Refining a helical minibinder against a molluscan gamma-glutamylcyclotransferase

The starting design is an 80-residue minibinder that lays two helices against a gamma-glutamylcyclotransferase from a mollusc.

Target sequence: MSAHTFTYFAYGSNLLKERLLLRNPTAEFKSIASLKDYRLKFEAIQDPDNSRWHGSIATIEEQTGANVWGAVWELDLKDLPNLDKQEGIYRGFDVKVVYPEGQEVVCRTYKLDKTGNPAYDSRPSPHYKDVILRGAKGLQLPHDYLNFLQNIPDNGYQGSVKVYEDVLKMLGETK

Starting design: NEILEILEAEMEILNSEMSVLREKIYELWDERDQFPEDSDEAEEISEAIFKVFQKLFPLQDRKDFLRNIYNAVEEILEQN

In silico complex, binder last:
Amino acid sequence: MSAHTFTYFAYGSNLLKERLLLRNPTAEFKSIASLKDYRLKFEAIQDPDNSRWHGSIATIEEQTGANVWGAVWELDLKDLPNLDKQEGIYRGFDVKVVYPEGQEVVCRTYKLDKTGNPAYDSRPSPHYKDVILRGAKGLQLPHDYLNFLQNIPDNGYQGSVKVYEDVLKMLGETK
Amino acid sequence: NEILEILEAEMEILNSEMSVLREKIYELWDERDQFPEDSDEAEEISEAIFKVFQKLFPLQDRKDFLRNIYNAVEEILEQN
Repeated sequence: MSAHTFTYFAYGSNLLKERLLLRNPTAEFKSIASLKDYRLKFEAIQDPDNSRWHGSIATIEEQTGANVWGAVWELDLKDLPNLDKQEGIYRGFDVKVVYPEGQEVVCRTYKLDKTGNPAYDSRPSPHYKDVILRGAKGLQLPHDYLNFLQNIPDNGYQGSVKVYEDVLKMLGETK
Repeated sequence: NEILEILEAEMEILNSEMSVLREKIYELWDERDQFPEDSDEAEEISEAIFKVFQKLFPLQDRKDFLRNIYNAVEEILEQN
């Protein structure tokens, strides 16, 4: 690791390079990695109708024996405060992740400290899930994990999601 | 090793080209921040930003490809 960079472990929408680069143009892919003893969750902190993704958002929670697959990105250190701000309601912290060949690295990552509101649907929108799946497939995360992600239920919202439209534009899939 | 040195030199050229594009993106972000988020001016600058990303993405893909080759060669040399 150079003196001017830090590593970031992404497990949600920032699995998709085009989504990450939109706000973090110095990001460079290092490897896929596993975060052991954590599980992937979706929490609805905001009313879906007033949320960016029209649904719950990804977080992680400690759980012995579980794991989360994700991507390790290297970013310019000058962008660390900006990344913390971009994550908003997420809290940044350091975790140890494991590359497929067994190497361990310490990365910055983010999680929600609050449980979602039980009055809200706890499922992600199809749009948010699609971004996660596109990222996971493009990075070639393990097949069992891809099947796990594919089987996560979504909330069926079929309206517009501005951030999703921006991602499609970056992918060259604008309508 | 000569192969690794060639790959490093090519990636350095890509880093220099990408740095120029990244600087342009930061300049456009600063310019866009001078206008209301929903203004015609902000939208026009957002389009300019997307065009710079369209130039940046292929360079990043090429660098990722070269890095994969570099790592494969390094692994082979480590086994010998």

On the binder's first helix, Arg22, Ile25, Tyr26 and Trp29 surround Pro25 in a target loop. On its second, Phe50, Phe53 and Phe57 cover a hydrophobic patch formed by the target's Leu21, Leu22 and Met170. Salt bridges to the target's Lys17, Glu28 and Lys169 line the edges.

Nothing here is measured at the bench: structures and outcomes alike are computed. Each trial mutates the template, meaning the best design so far, and is compared with it.

The first trial puts methionine in place of Lys63, and this is computed to be unfavorable. On the second helix, the lysine rests against the target's Glu28 and forms a salt bridge with it. Methionine has similar reach but no charge, a likely explanation, although the variant cannot be placed reliably on the target.

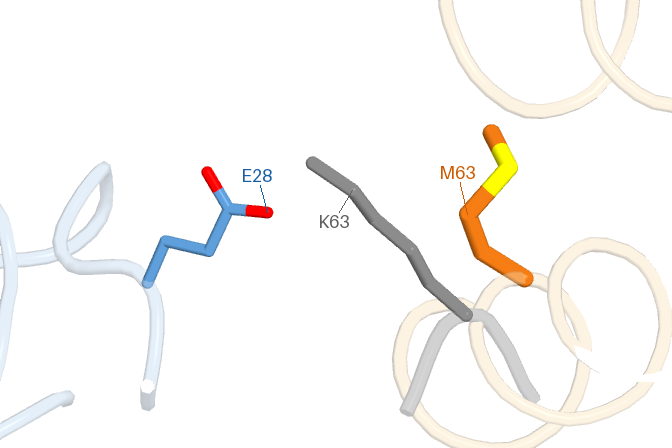
Methionine in place of Lys63 near the target's Glu28, with the old side chain gray, the new one orange and target residues blue. Here and below, any dashes link polar atoms that lie close in one sampled model; the text goes by what most predictions agree on, which may be fewer bonds.

Leucine in place of Trp29, with asparagine in place of Gln60, gives a predicted loss. The tryptophan ring lies against the target's Arg23 and Pro25, while the glutamine only grazes the target's Ala27 and Glu28. Both replacements are smaller, but without a dependable model the blame cannot be divided.

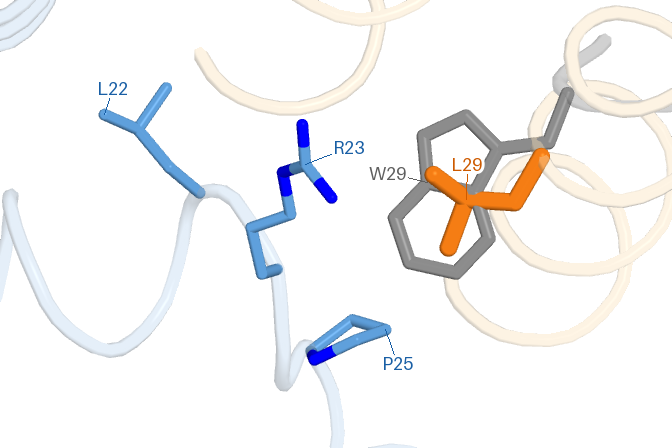
Leucine in place of Trp29, with the target's Leu22, Arg23 and Pro25.

Isoleucine in place of Phe57 yields a far better predicted binder. The phenylalanine contacts the target's Glu18, Leu21 and Met170, whereas isoleucine keeps only Met170. Meanwhile, the binder's Gln60 gains a hydrogen bond to the backbone of the target's Ala27. A compact side chain may let the second helix settle more comfortably, so fewer contacts at one position need not mean a poorer fit. This variant becomes the template.

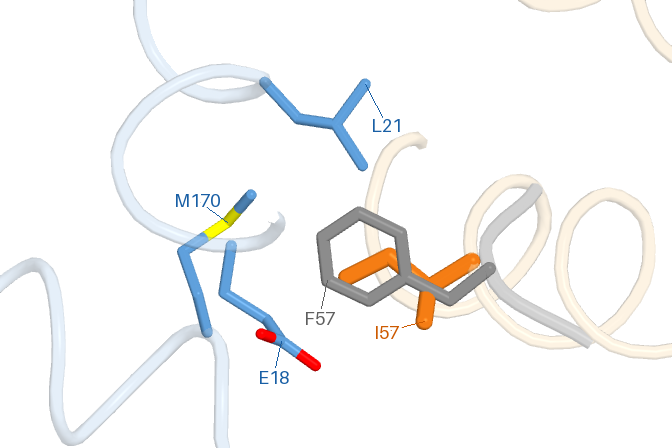
Isoleucine in place of Phe57, with the target's Glu18, Leu21 and Met170.

With lysine in place of Arg22, the result is a predicted loss. Both residues lie against the target's Pro25 and Thr26 and pair with its Glu28, but here only arginine hydrogen-bonds to the Pro25 backbone. Lysine's small amino tip may suit this loop less well than arginine's broad, flat group.

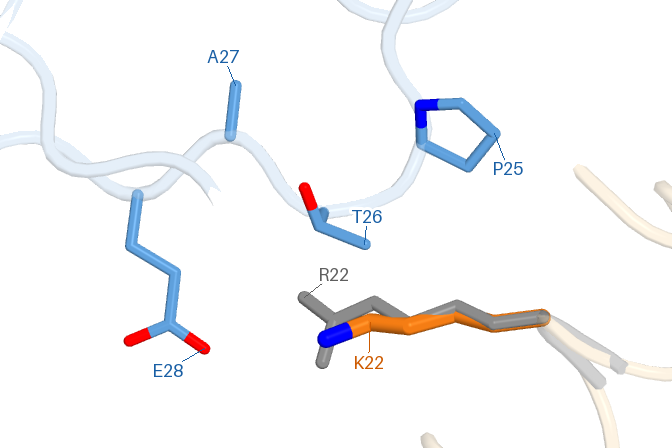
Lysine in place of Arg22, with the target's Pro25, Thr26, Ala27 and Glu28.

The next trial combines glycine in place of Phe50 with leucine in place of Asp61, for a large predicted loss. In the template, the phenylalanine nestles among the target's Leu22, Asp166, Lys169 and Met170, and the aspartate pairs with the target's Lys17. No reliable binding arrangement emerges. Glycine removes the ring and tends to destabilize helices, while leucine removes the charge, so either could be responsible.

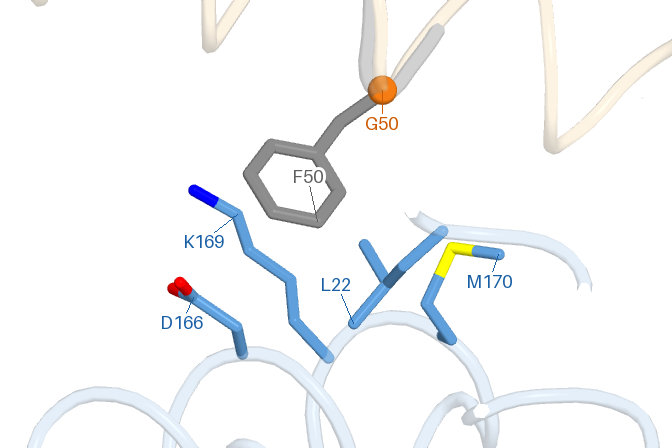
Glycine in place of Phe50, with the variant laid onto the earlier design's pose beside the target's Leu22, Asp166, Lys169 and Met170.

Alanine in place of Glu47, together with tryptophan in place of Phe53, is computed to be strongly unfavorable. The glutamate forms a salt bridge with the target's Lys169, and the phenylalanine fits among the target's Leu21, Leu22, Pro25 and Met170. Alanine cannot make that bridge and tryptophan may be too bulky, but the modelled complex is too uncertain to tell.

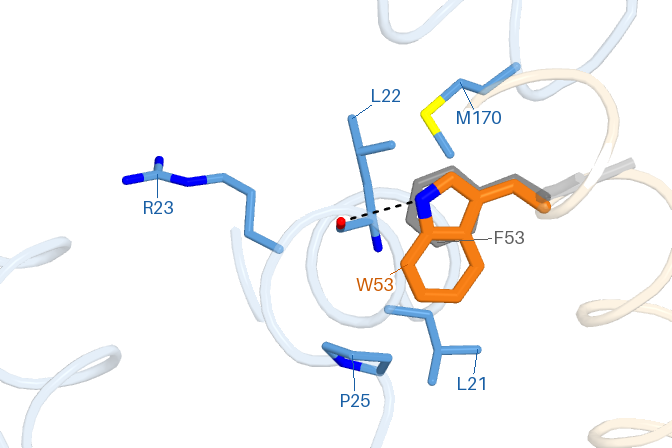
Tryptophan in place of Phe53, with the target's Leu21, Leu22, Arg23, Pro25 and Met170.

Tyrosine in place of Arg22 and tryptophan in place of Phe50 make a much poorer predicted binder. The variant has no trustworthy position on the target. Tyrosine may fit badly where arginine reaches the target's Pro25 backbone and Glu28, or tryptophan may crowd the space beside the target's Leu22 and Met170.

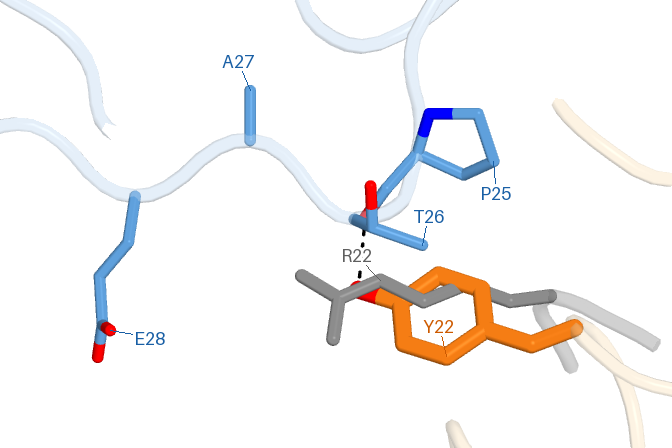
Tyrosine in place of Arg22, with the target's Pro25, Thr26, Ala27 and Glu28.

Lysine in place of Arg22 returns alongside methionine in place of Ile57, and the pair is computed to be unfavorable. This time lysine keeps the backbone hydrogen bond but loses the target's Thr26, so that bond alone cannot account for both lysine results. Methionine reaches beyond the target's Met170 to Lys17, Glu18 and Leu21. However, the binder's Ile25 and Gln60 lose their respective contacts with the target's Pro25 and Ala27, and the binder's Asp61 and Asp64 approach target glutamates. Since lysine alone already gives a predicted loss, methionine's share is unclear.

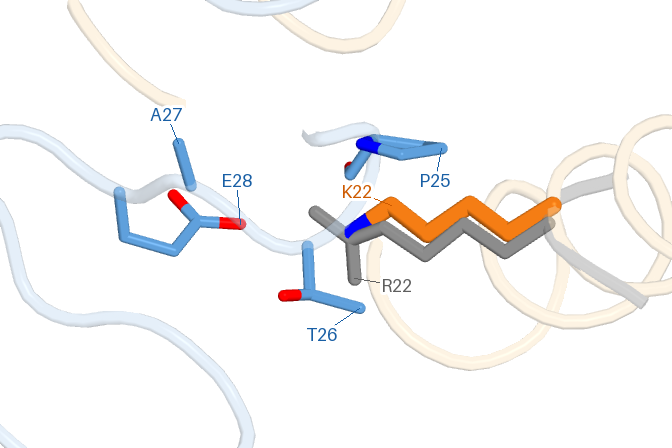
Lysine in place of Arg22, shown with the target's loop residues Pro25, Thr26 and Ala27 and with its Glu28.

Aspartate in place of Glu23, with tyrosine in place of Asp64, brings a predicted gain. Position 23 goes from no lasting contact to brushing the target's Lys78. Position 64 trades a salt bridge with the target's Lys17 for packing against its Phe29, a natural partner for an aromatic ring. The binder's Ile57 also reaches the target's Leu21, and Gln60 adds a hydrogen bond to the target's Pro25 backbone. The tyrosine is the more visible change, but neither mutation is tested alone. Both enter the template.

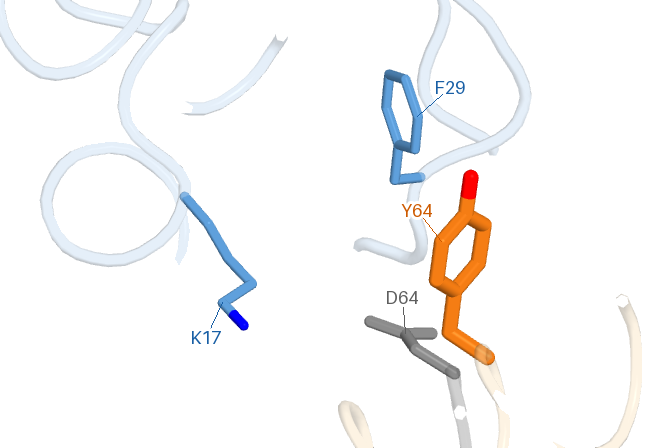
Tyrosine in place of Asp64, with the target's Lys17 and Phe29.

Phenylalanine in place of Gln60 produces a large predicted loss. Glutamine touches the target's Leu21 and hydrogen-bonds to the backbone at Pro25 and Ala27. The ring gives up those bonds to lie against the target's Lys17, Leu21, Phe29 and Trp73. Elsewhere, some contacts form, but the binder's Glu47 loses its salt bridge to the target's Lys169. In this template, the added packing apparently does not repay the polar interactions lost.

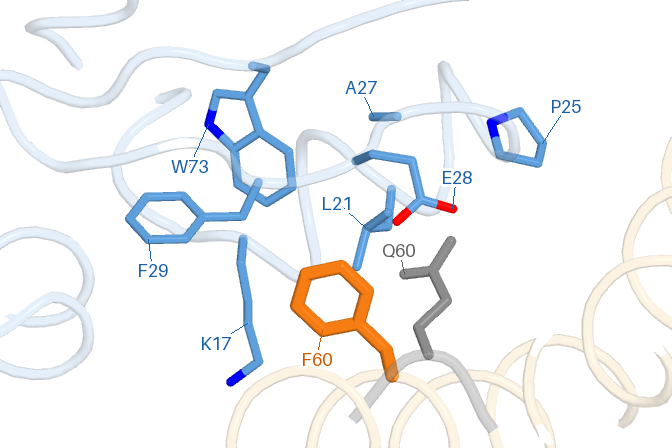
Phenylalanine in place of Gln60, with the target's Lys17, Leu21, Pro25, Ala27, Glu28, Phe29 and Trp73.

Methionine in place of Leu56 is computed to be strongly unfavorable. Leucine only skims the target's Pro25, while methionine presses against it, and the binder's Gln60 loses its hydrogen bond to that proline's backbone. The longer side chain may disturb the fit around the loop, though these contacts hardly explain so large an effect.

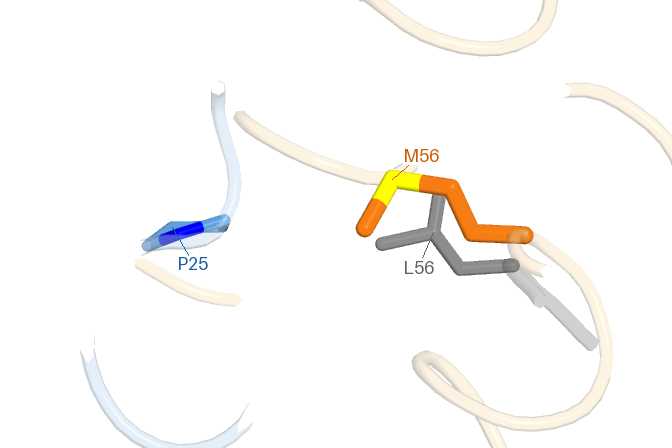
Methionine in place of Leu56, beside the target's Pro25.

Pairing phenylalanine in place of Tyr26 with methionine in place of Leu56 gives a far poorer predicted binder. Tyrosine lies against the target's Pro25 and Lys78 and hydrogen-bonds to its Asp79. In the variant the binder shifts, the phenylalanine meets the target's Arg23 instead, and the methionine makes only glancing contact. The binder's Arg22 also loses its backbone hydrogen bond and salt bridge. Methionine alone gives a large predicted loss, so this trial says little about the phenylalanine.

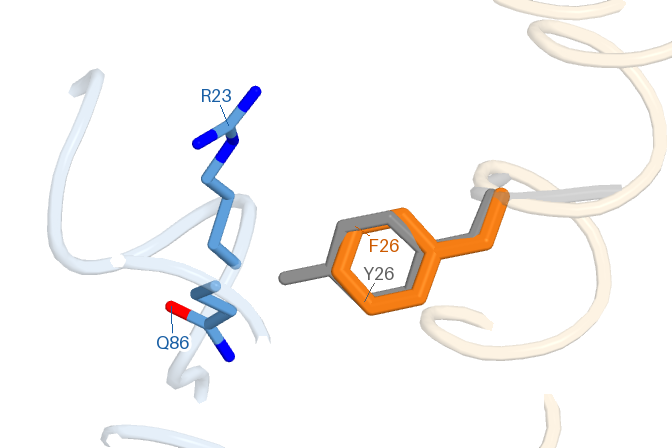
Phenylalanine in place of Tyr26, with the old binder laid onto the new pose and the target's Arg23 and Gln86 drawn.

On its own, phenylalanine in place of Tyr26 is a predicted loss. The ring still meets the target's Pro25, but it leaves Lys78 and has no hydroxyl to offer Asp79. The binder's Gln60 again loses its bond to the target's Pro25 backbone. The hydroxyl probably helps anchor the first helix.

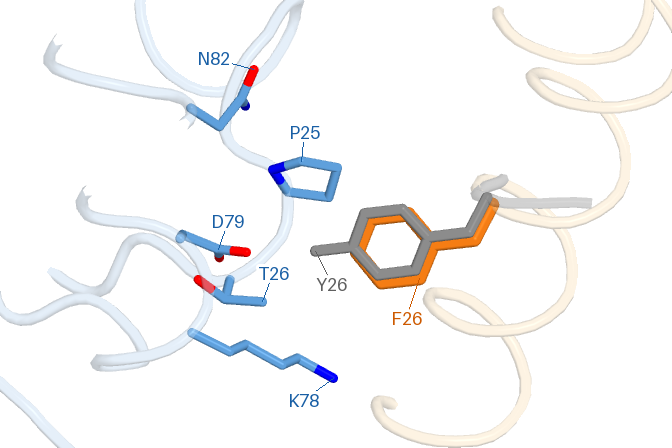
Phenylalanine in place of Tyr26, with the target's Pro25, Thr26, Lys78, Asp79 and Asn82.

Histidine in place of Arg32 is computed to be favorable. The arginine sits close to the target's Arg23, positive charge against positive charge, while the shorter, mostly neutral histidine only brushes it. The binder's Asp33 now forms a salt bridge with that target arginine. The binder's Trp29 moves from the target's Pro25 to Leu22, packing against it and hydrogen-bonding to its backbone, as Phe50 lets go of that leucine. Relief of repulsion plausibly allows this rearrangement, and the histidine joins the template.

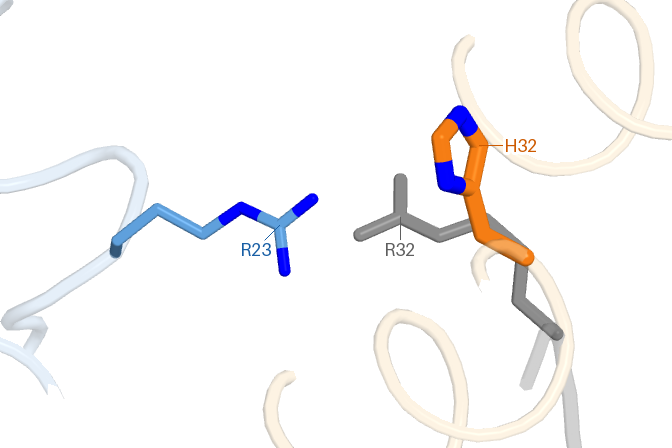
Histidine in place of Arg32, beside the target's Arg23.

Leucine in place of Trp29, with aspartate in place of His32, amounts to a large predicted loss. Leucine lacks tryptophan's ring NH for the backbone hydrogen bond and makes only faint contact with the target's Leu22 and Arg23. Aspartate might seem a good partner for that arginine, yet it makes no stable contact. Both variants with leucine at position 29 fare poorly, which points to the tryptophan without isolating it.

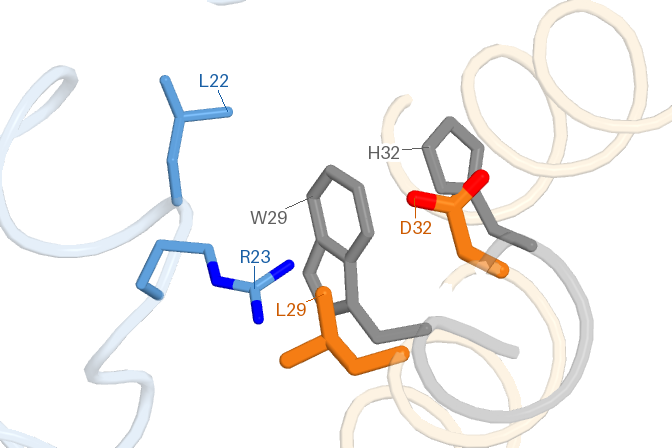
Leucine in place of Trp29 and aspartate in place of His32, with the target's Leu22 and Arg23.

Alanine in place of Ile25 makes a poorer predicted binder. Both side chains touch the target's Pro25, so the contacts offer no clear explanation. A lone methyl group may simply cover the proline less fully.

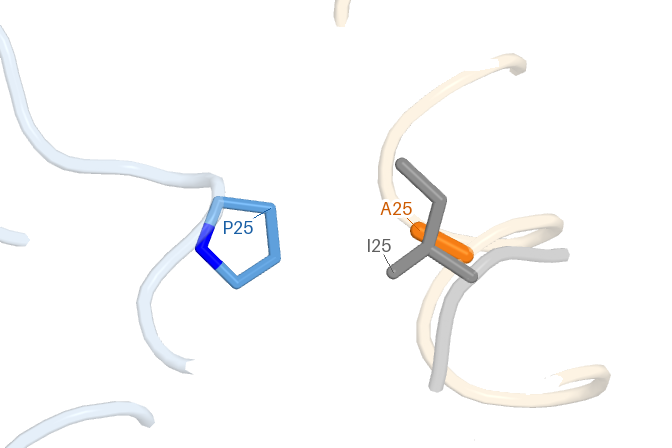
Alanine in place of Ile25, beside the target's Pro25.

Glutamine in place of Arg22, together with phenylalanine in place of Gln60, is a predicted gain. The new glutamine gives up the salt bridge to the target's Glu28 but keeps the Pro25 backbone hydrogen bond and the packing on Pro25 and Thr26. The phenylalanine again exchanges backbone bonds for packing, here against the target's Lys17, Leu21 and Trp73. The binder's Tyr26 gains a hydrogen bond to the target's Thr26, Phe50 regains the target's Leu22, and this time Glu47 keeps its salt bridge. The same phenylalanine gives a large predicted loss earlier, so context seems to matter. Both positions 22 and 32 differ from that trial, and no single mutation can take the credit. The pair is kept.

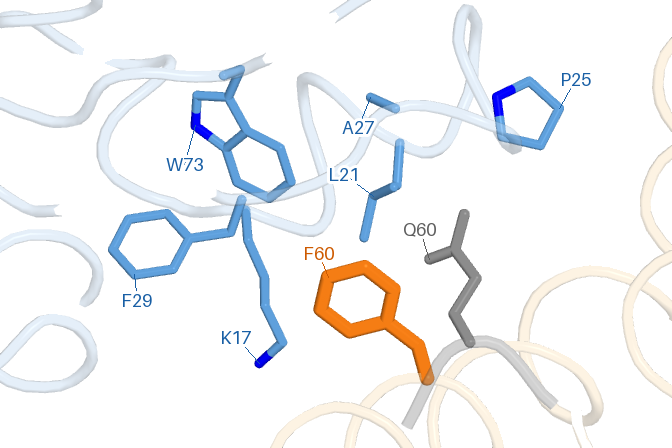
Phenylalanine in place of Gln60, with the target's Lys17, Leu21, Pro25, Ala27, Phe29 and Trp73.

This variant is the best overall, a far better predicted binder than the starting design, with a confidently modelled interface. It carries the new residues Gln22, Asp23, His32, Ile57, Phe60 and Tyr64.

Final design: NEILEILEAEMEILNSEMSVLQDKIYELWDEHDQFPEDSDEAEEISEAIFKVFQKLIPLFDRKYFLRNIYNAVEEILEQN

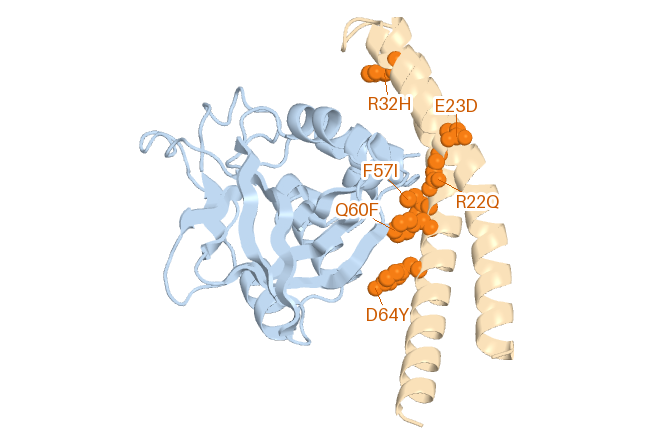
The whole final complex, with the target pale blue, the binder pale orange and the side chains that differ from the start as orange spheres.

The predictions favor a binder that grips the target's Pro25 loop with one helix and covers its Leu21, Leu22 and Met170 patch with the other. On the binder's first helix, that means a hydrogen-bond donor such as glutamine at 22, a substantial hydrophobic side chain at 25, tyrosine with its hydroxyl at 26 and probably tryptophan at 29. Near the target's Arg23, they favor histidine at binder position 32 with aspartate at 33.

On the second helix, the favored design keeps phenylalanines at 50 and 53, although these are changed only in paired mutations, with leucine at 56 and a compact isoleucine at 57. Tyrosine at 64 suits the target's Phe29, while phenylalanine at 60 is favored only alongside Gln22 and His32. At the rim, the binder's Glu43 and Glu47 face the target's Lys169, Asp61 faces its Lys17, and Lys63 faces its Glu28.

The predictions argue against a positive charge beside the target's Arg23, and against lysine at binder position 22, alanine at 25, phenylalanine at 26 or 57, and methionine at 56 or 63. They also caution against adding bulk for its own sake, since a side chain that touches more of this target can cost the hydrogen bonds around it.